# Tuning a nanobody against ribosomal protein uS15

The target is uS15, a protein of the small ribosomal subunit.

Target sequence: MALSKEQKTETLKEFGLHETDTGSPEAQIALLTVRIRQLTEHLKYHKHDHHSRRGLLLLVGRRKGLLKYLAENNVDRYRSLIERLGLRR

The site has three parts: a loop from Gly16 to Ser24, a largely nonpolar helix face from Glu26 to Arg37, and a helix end and loop from Glu83 to Leu87. The binder is a 121-residue nanobody that meets it mainly through its three binding loops, CDR1, CDR2 and CDR3.

Starting nanobody: QVQLVESGGGLVQPGGSLRLSCAASGIPFVILLAGWYRQAPGKQRELVARSPYEGSAKYADSVKGRFTISRDNDKSTVYLQMNSLKPEDTAVYYCNIVLLDLERRRIITSWGQGTQVTVSS

A model of the two together, with the target as the first chain:
């Protein structure tokens, strides 16, 4: 007995289909968040690396702008992203 | 591609314990969000536990205090420790991983295939 295309699609979706997101505000914010965390950790052990410190401030500013954009244009997506990343602000 | 391997399910008596595992592999990545969901027969899939990239884990009220989500970043594995199991916990449990693909600079959401947990005498 053959399943319909719709039944097969629902079955595959239930059993772990991959979804990808390239270039969205969420993807850019996630990339920035990972880089900010890495750079923050680096600066704990290299306090006098002023070039990296400036870089960190630029990344934080860029993320803030993207977060503002997302919050103003789609609050549901903003809330979902904040929960995924564990951001409070 | 990303591969998720779930394990640790099975049959257990009420009051017992199980530890579910979800191991991710296949590409260089960072796990942004890890979660466990469950679906009992005839019911909608519900969130059980969620571990965000930063901050504290969150739990469904029905499992709070009994279940603990944790990560082992070195093994790229997410766990769900389930203690004091009740018949109401009987369901198929699904791992959900949101990861950042470091090579392709993209977010991938992946679901496990599910593991059965049955709690009965």
């Amino acid at each position: 007995m053959a399943l319909s295309k719709e039944q097969k699609t629902e079955t595959l979706k239930e059993f772990g289909l991959h979804e990808t997101d390239t270039g969205s505000p969420e993807a850019q914010i996630a990339l920035l968040t990972v880089r900010i965390r890495q750079l923050t950790e680096h600066l704990k052990y290299h306090k006098h690396d002023h070039h990296s410190r400036r870089g960190l401030l630029l990344l934080v500013g860029r993320r803030k702008g993207l977060l503002k954009y997302l919050a103003e244009n789609n609050v549901d997506r903003y809330r979902s992203l904040i929960e995924r990343l564990g951001l409070r602000r | 591609q990303v591969q998720l391997v779930e394990s640790g399910g099975g049959l257990v008596q009420p009051g017992g314990s199980l530890r579910l595992s979800c191991a991710a592999s296949g590409i260089p990545f960072v796990i942004l969000l890890a979660g466990w969901y469950r679906q009992a027969p005839g019911k909608q899939r519900e969130l059980v536990a969620r571990s965000p990239y930063e901050g504290s884990a969150k739990y469904a009220d029905s499992v709070k205090g009994r279940f603990t989500i944790s990560r082992d970043n070195d093994k790229s594995t997410v766990y769900l420790q389930m203690n004091s199991l009740k018949p109401e916990d009987t369901a198929v449990y699904y791992c959900n991983i949101v990861l950042l693909d470091l090579e392709r600079r993209r977010i991938i959401t992946s679901w496990g295939q599910g593991t059965q947990v049955t709690v009965s005498s």

Residues are numbered sequentially along each chain, without an antibody numbering scheme. Every structure here, and every gain, loss or tie, is a computational estimate rather than a measurement. Each step is compared with the working design, the best one so far.

## CDR1 and CDR3 along the helices

Step 1. What does L32W/L33M/L100S, spanning CDR1 and CDR3, do?

Prediction: The variant is expected to be a weaker binder. In the starting design, Leu32 rests on the target's Ala30 and Leu85, Leu33 on Arg84, and Leu100 on Leu31 and Val34. The variant cannot be placed reliably. A bulky tryptophan may crowd the interface, or a small, polar serine may leave nonpolar surface uncovered, but the three mutations cannot be separated.

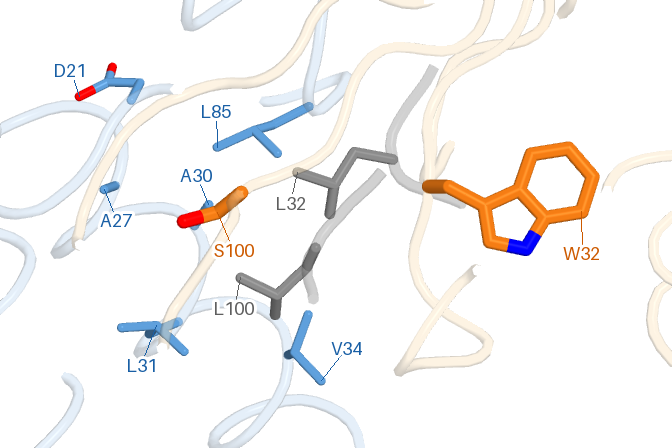
L100S and L32W overlaid on the earlier pose, with old side chains gray, new ones orange, and target residues including Ala30, Leu31, Val34 and Leu85 blue. These views use one predicted model apiece and draw its polar contacts as dashes; the text follows the consensus of the predictions, so the two can differ.

Step 2. How does L102I/R106S in CDR3 fare?

Prediction: This pair is expected to help, and it enters the working design. Leu102 has no consistent partner, whereas Ile102 reaches the target's Leu31. Ser106 keeps the arginine's contact with Thr22 but gives up Thr20. The binder's Leu100 also gains Ala30, and its Trp111 forms a backbone hydrogen bond with Leu17. Better coverage of the nonpolar helix face is a plausible reason.

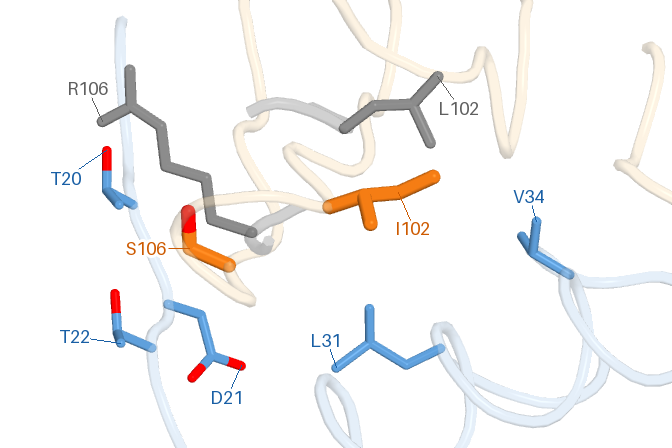
R106S and L102I with the target's Thr20, Asp21, Thr22, Leu31 and Val34.

Step 3. What about V98E/I107L, also in CDR3?

Prediction: A stronger binder is expected, and both mutations are carried forward. Val98 only leans on the target's Arg84, while Glu98 keeps that contact and adds a salt bridge. Leu107 stays against Glu26 and Ala27 but loses Ala30 and a backbone hydrogen bond to Asp21. The binder's Leu32 loses Ala30 too. The new charge pair may outweigh these losses, though it is not tested alone.

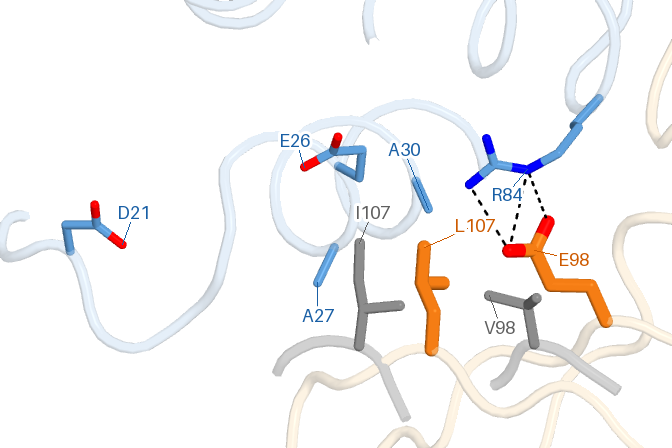
I107L and V98E with the target's Asp21, Glu26, Ala27, Ala30 and Arg84.

## CDR2 and its neighbors at the helix face

Step 4. What happens with E54Y/E98D, in CDR2 and CDR3?

Prediction: The pair is expected to hurt badly. Tyr54 keeps the glutamate's backbone hydrogen bond to the target's Leu85 and adds contacts with Thr33, Arg37, Gly86 and Leu87. Asp98, one carbon shorter than glutamate, retains the salt bridge to Arg84 but no longer lies against it. These contacts do not readily explain so large a drop, and touching more of the target is no guarantee of a gain.

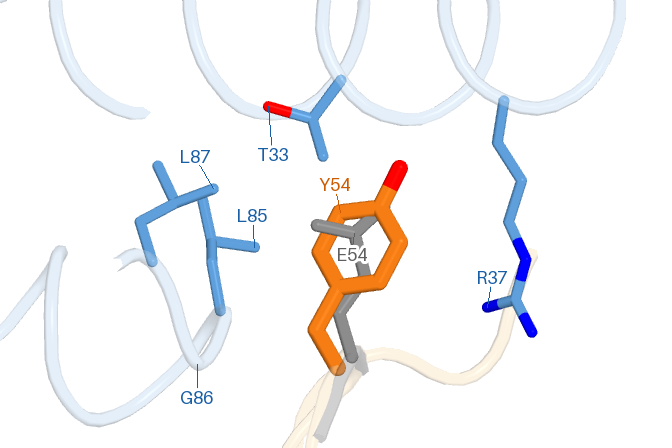
E54Y with the target's Thr33, Arg37, Leu85, Gly86 and Leu87.

Step 5. What does Y53T in CDR2 do by itself?

Prediction: It is expected to give a much weaker binder. Tyr53 lies against the target's Thr33, Val34, Arg37 and Leu85, and its backbone hydrogen-bonds to Arg37 and Arg84. With threonine, no dependable binding position emerges. A short side chain probably cannot span the two helices as the ring does.

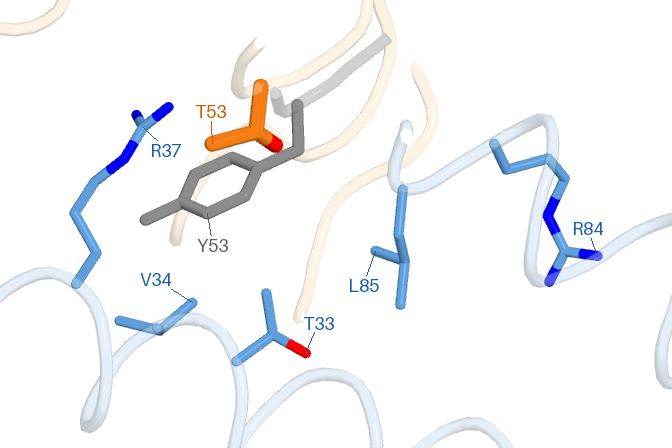
Y53T overlaid on the earlier pose, with the target's Thr33, Val34, Arg37, Arg84 and Leu85.

Step 6. And Y53L/R105S, in CDR2 and CDR3?

Prediction: Expect a far weaker binder. Leucine is nonpolar but lacks the broad, flat ring of Tyr53, and serine removes the long Arg105 side chain that touches the target's Leu31. The placement becomes uncertain, and either mutation could contribute.

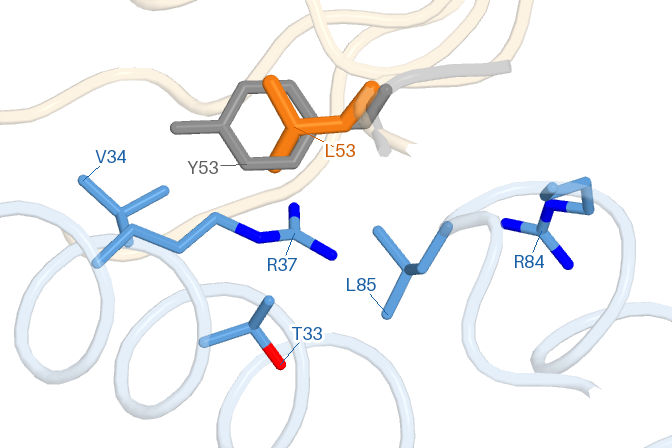
Y53L with the target's Thr33, Val34, Arg37, Arg84 and Leu85.

Step 7. How does CDR3 respond to L100F/L107Y?

Prediction: These mutations are expected to hurt severely. Leu100 sits against the target's Leu31 and Val34, and Leu107 against Glu26 and Ala27. With rings at both positions, the nanobody has no convincing fit. The helix face may leave too little room for one or both.

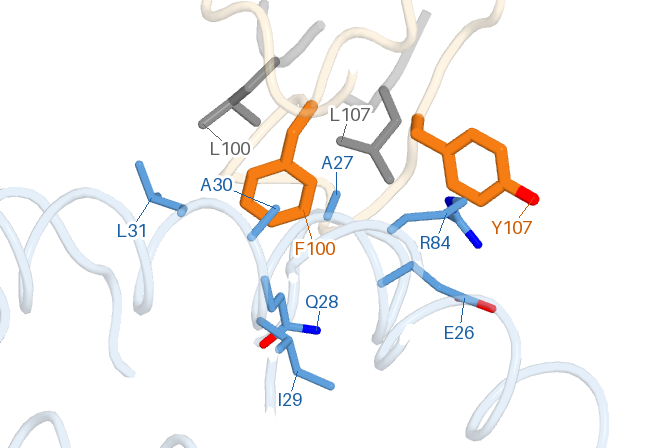
L107Y and L100F overlaid on the earlier pose, with target residues including Glu26, Ala27, Ala30 and Leu31.

Step 8. What is the effect of Y53Q in CDR2?

Prediction: A much weaker binder is expected, with no trustworthy model of the complex. Glutamine has more reach than threonine, but its flexible, polar side chain is probably a poor substitute for a ring against the target's Val34 and Leu85.

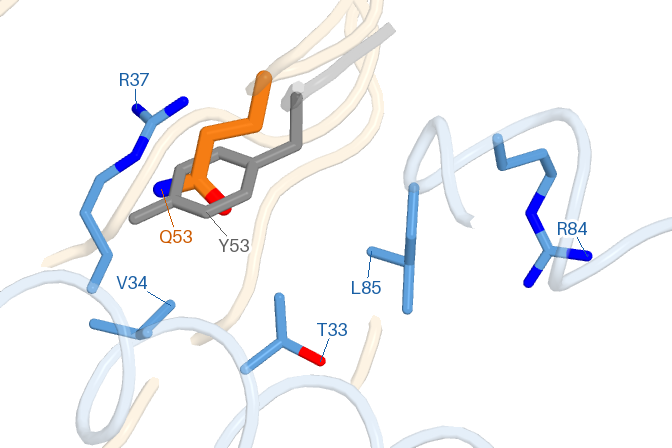
Y53Q overlaid on the earlier pose, with the target's Thr33, Val34, Arg37, Arg84 and Leu85.

## Around the target's Glu83 and Arg84

Step 9. What does L33W in CDR1 do?

Prediction: This mutation is expected to hurt a great deal. Leu33 rests against the target's Arg84, and the tryptophan variant cannot be positioned with any assurance. Tryptophan often stacks well on arginine, but its rigid double ring may be too wide here.

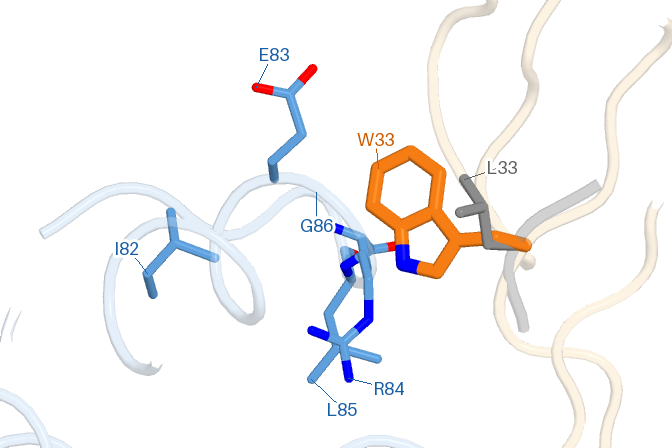
L33W overlaid on the earlier pose, with the target's Ile82 through Gly86.

Step 10. How about L32F/Y53D, across CDR1 and CDR2?

Prediction: The variant is expected to be a far weaker binder. Both original side chains touch the target's Leu85, and no reliable arrangement remains once they change. Aspartate puts a short, charged group on a largely nonpolar patch. Since other replacements of Tyr53 fare poorly alone, this says little about Phe32.

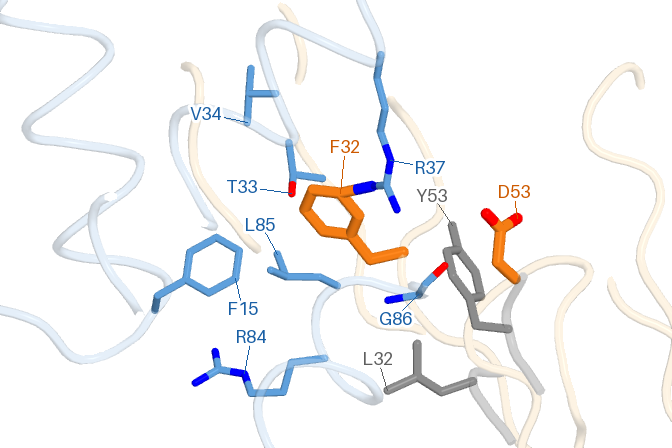
Y53D and L32F with target residues including Thr33, Val34, Arg37 and Leu85.

Step 11. What happens with L33R in CDR1?

Prediction: Arginine is expected to help, and it joins the working design. It preserves the leucine's contact with the target's Arg84 and adds a salt bridge to Glu83. A slender, flexible chain with a charged tip seems to suit a spot where tryptophan does not.

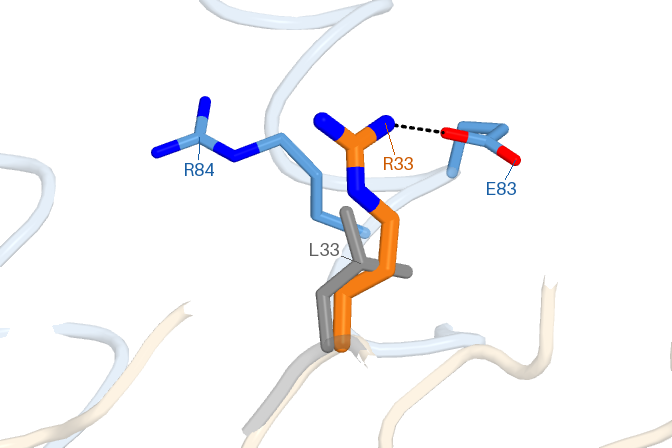
L33R with the target's Glu83 and Arg84.

## CDR3 and the target's loop

Step 12. What does T109K in CDR3 change?

Prediction: Binding is expected to stay about the same, so Thr109 remains. The threonine has no persistent contact, while Lys109 forms a backbone hydrogen bond with the target's Glu19 but brings positive charge near Arg84. The nanobody moves, gaining the Ile102 contact with Leu31 and a backbone bond from Leu107 to Asp21. It loses the Arg33 bridge to Glu83 and a hydrogen bond from Arg105 to Gly16. Gains and losses appear to cancel.

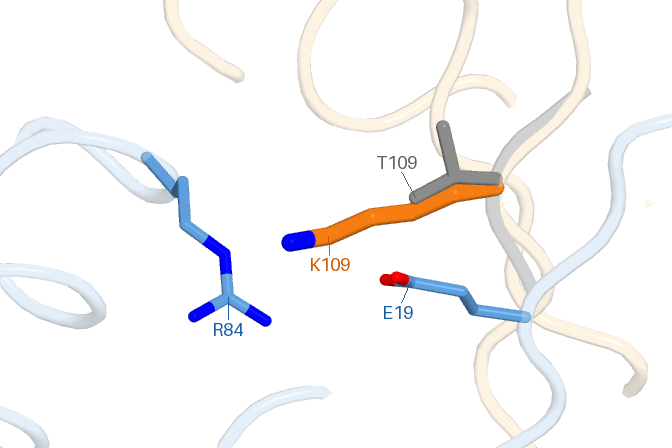
T109K with the target's Glu19 and Arg84, the old binder overlaid on the new pose.

Step 13. And the CDR3 pair I108L/T109K?

Prediction: Little difference is expected, and neither mutation is kept. Leu108 meets the target's His18 where isoleucine has no regular partner, and Lys109 again bonds to the Glu19 backbone. The binder settles differently, with Ser106, Leu107 and Ser110 gaining loop contacts. That seems to be offset by losing the same Arg33 and Arg105 interactions, plus the hydrogen bond from Tyr53 to Arg37.

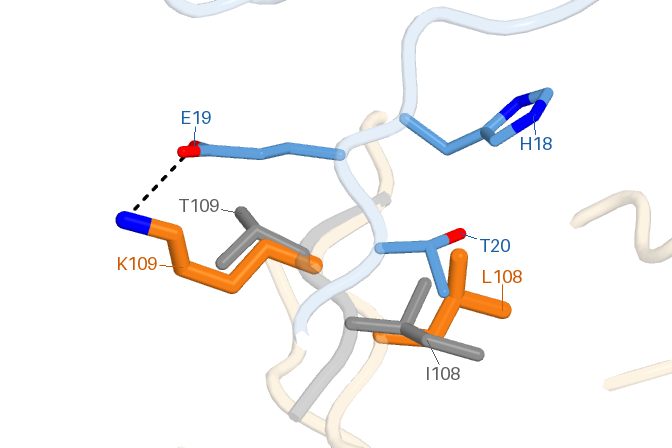
T109K and I108L with the target's His18, Glu19 and Thr20, the old binder overlaid on the new pose.

Step 14. What does D101L in CDR3 do?

Prediction: It is expected to be roughly neutral, leaving the working design unchanged. Neither aspartate nor leucine consistently touches the target, which may be why the swap is tolerated. The binder does move, again losing the Arg33 bridge to Glu83 and the Arg105 bond to Gly16, with no evident cost.

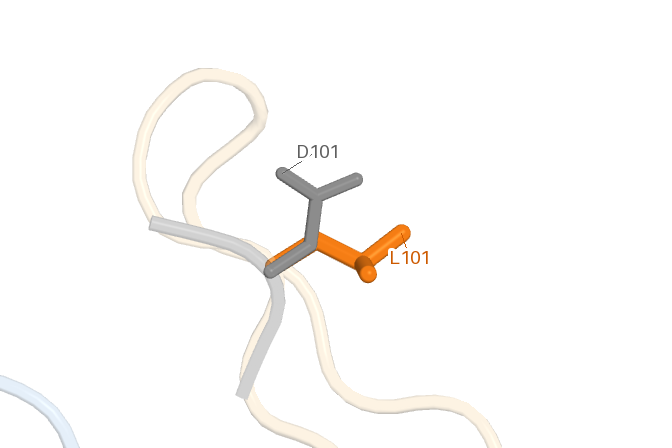
D101L, with no target residue close enough to be drawn.

## CDR2 and CDR3 across the site

Step 15. How does Y53F/L107I, in CDR2 and CDR3, fare?

Prediction: A much weaker binder is expected. The nanobody changes position, yet Phe53 touches the same four target residues as tyrosine, and Ile107 stays on Glu26 and Ala27. The backbone of residue 53 loses its hydrogen bond to Arg37, but that also happens in step 13 without harm. The missing tyrosine hydroxyl may matter, though the contacts do not explain the drop and neither mutation is isolated.

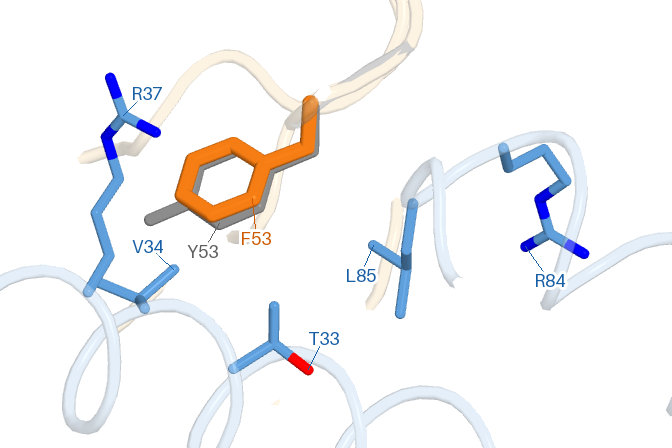
Y53F with the target's Thr33, Val34, Arg37, Arg84 and Leu85, the old binder overlaid on the new pose.

Step 16. What about R50K/D101L/I108L, in the same two loops?

Prediction: The trio is expected to make a stronger binder, and all three mutations enter the working design. Lys50 keeps the salt bridge to the target's Glu83, without the arginine's additional close packing. Positions 101 and 108, previously without stable partners, now reach Glu19, although Leu101 only grazes it.

As the nanobody resettles, its Arg104 forms a salt bridge with Glu19, Ser106 hydrogen-bonds to the same residue, and Arg105 makes a backbone bond with Gly23. Arg105 leaves Gly16 and Leu31, and Arg33 loses its bridge to Glu83. The new grip on the loop may explain the gain, but no single mutation can be credited.

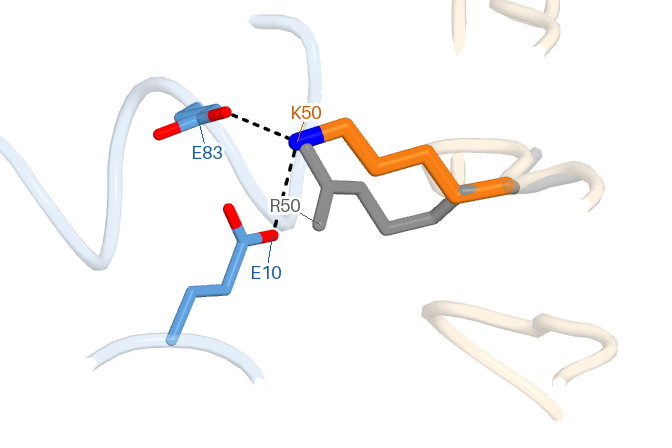
R50K with the target's Glu10 and Glu83, the old binder overlaid on the new pose.

Step 17. What does Y53L in CDR2 do on this background?

Prediction: It is expected to hurt greatly. Tyr53 still covers the target's Thr33, Val34, Arg37 and Leu85, and with leucine no credible placement is found. Here the mutation stands alone, suggesting that nonpolar character without the ring is not enough.

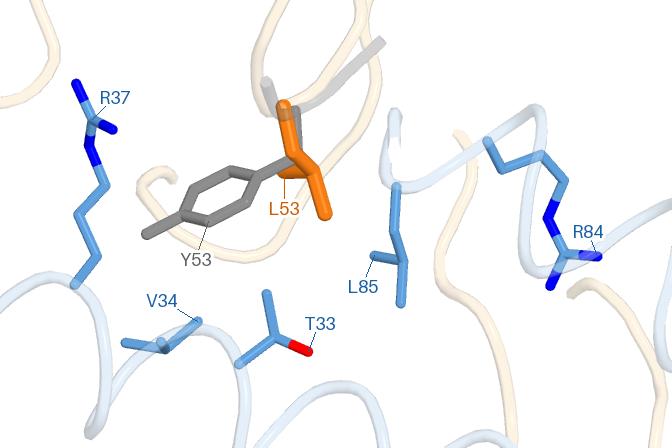
Y53L overlaid on the earlier pose, with the target's Thr33, Val34, Arg37, Arg84 and Leu85.

## What uS15 wants from a binder

The best design comes from step 16 and carries L33R/R50K/V98E/D101L/L102I/R106S/I107L/I108L. It is expected to be a far stronger binder than the starting nanobody, although its modelled interface is only moderately certain.

Final nanobody: QVQLVESGGGLVQPGGSLRLSCAASGIPFVILRAGWYRQAPGKQRELVAKSPYEGSAKYADSVKGRFTISRDNDKSTVYLQMNSLKPEDTAVYYCNIELLLIERRSLLTSWGQGTQVTVSS

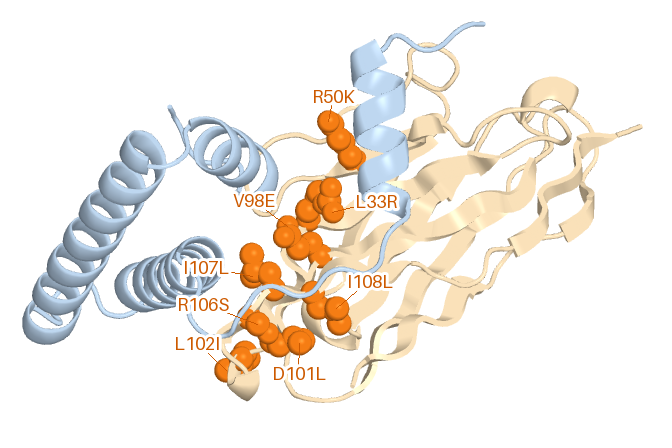
The final complex, with the target pale blue, the binder pale orange and side chains that differ from the start as orange spheres.

Above all, the predictions favor tyrosine at binder position 53, lying across the target's Thr33, Val34, Arg37 and Leu85. Around it, they favor medium-sized nonpolar side chains: Leu32 against the target's Leu85, Leu100 against Ala30, Leu31 and Val34, and Leu107 against Glu26 and Ala27.

At the target's Glu83 and Arg84, they favor long, charged side chains. The binder's Lys50 pairs with Glu83 and its Glu98 with Arg84. Arg33 is preferred too, though its salt bridge does not survive into the final model. Along the target's loop, the favored design holds Glu19 with Arg104, Ser106 and Leu108, and makes backbone hydrogen bonds to His18, Thr20 and Gly23.

The predictions argue against replacing Tyr53 or placing tryptophan at position 33. They also discourage aromatic rings at positions 32, 54, 100 and 107, with less certainty, because each appears only alongside other mutations.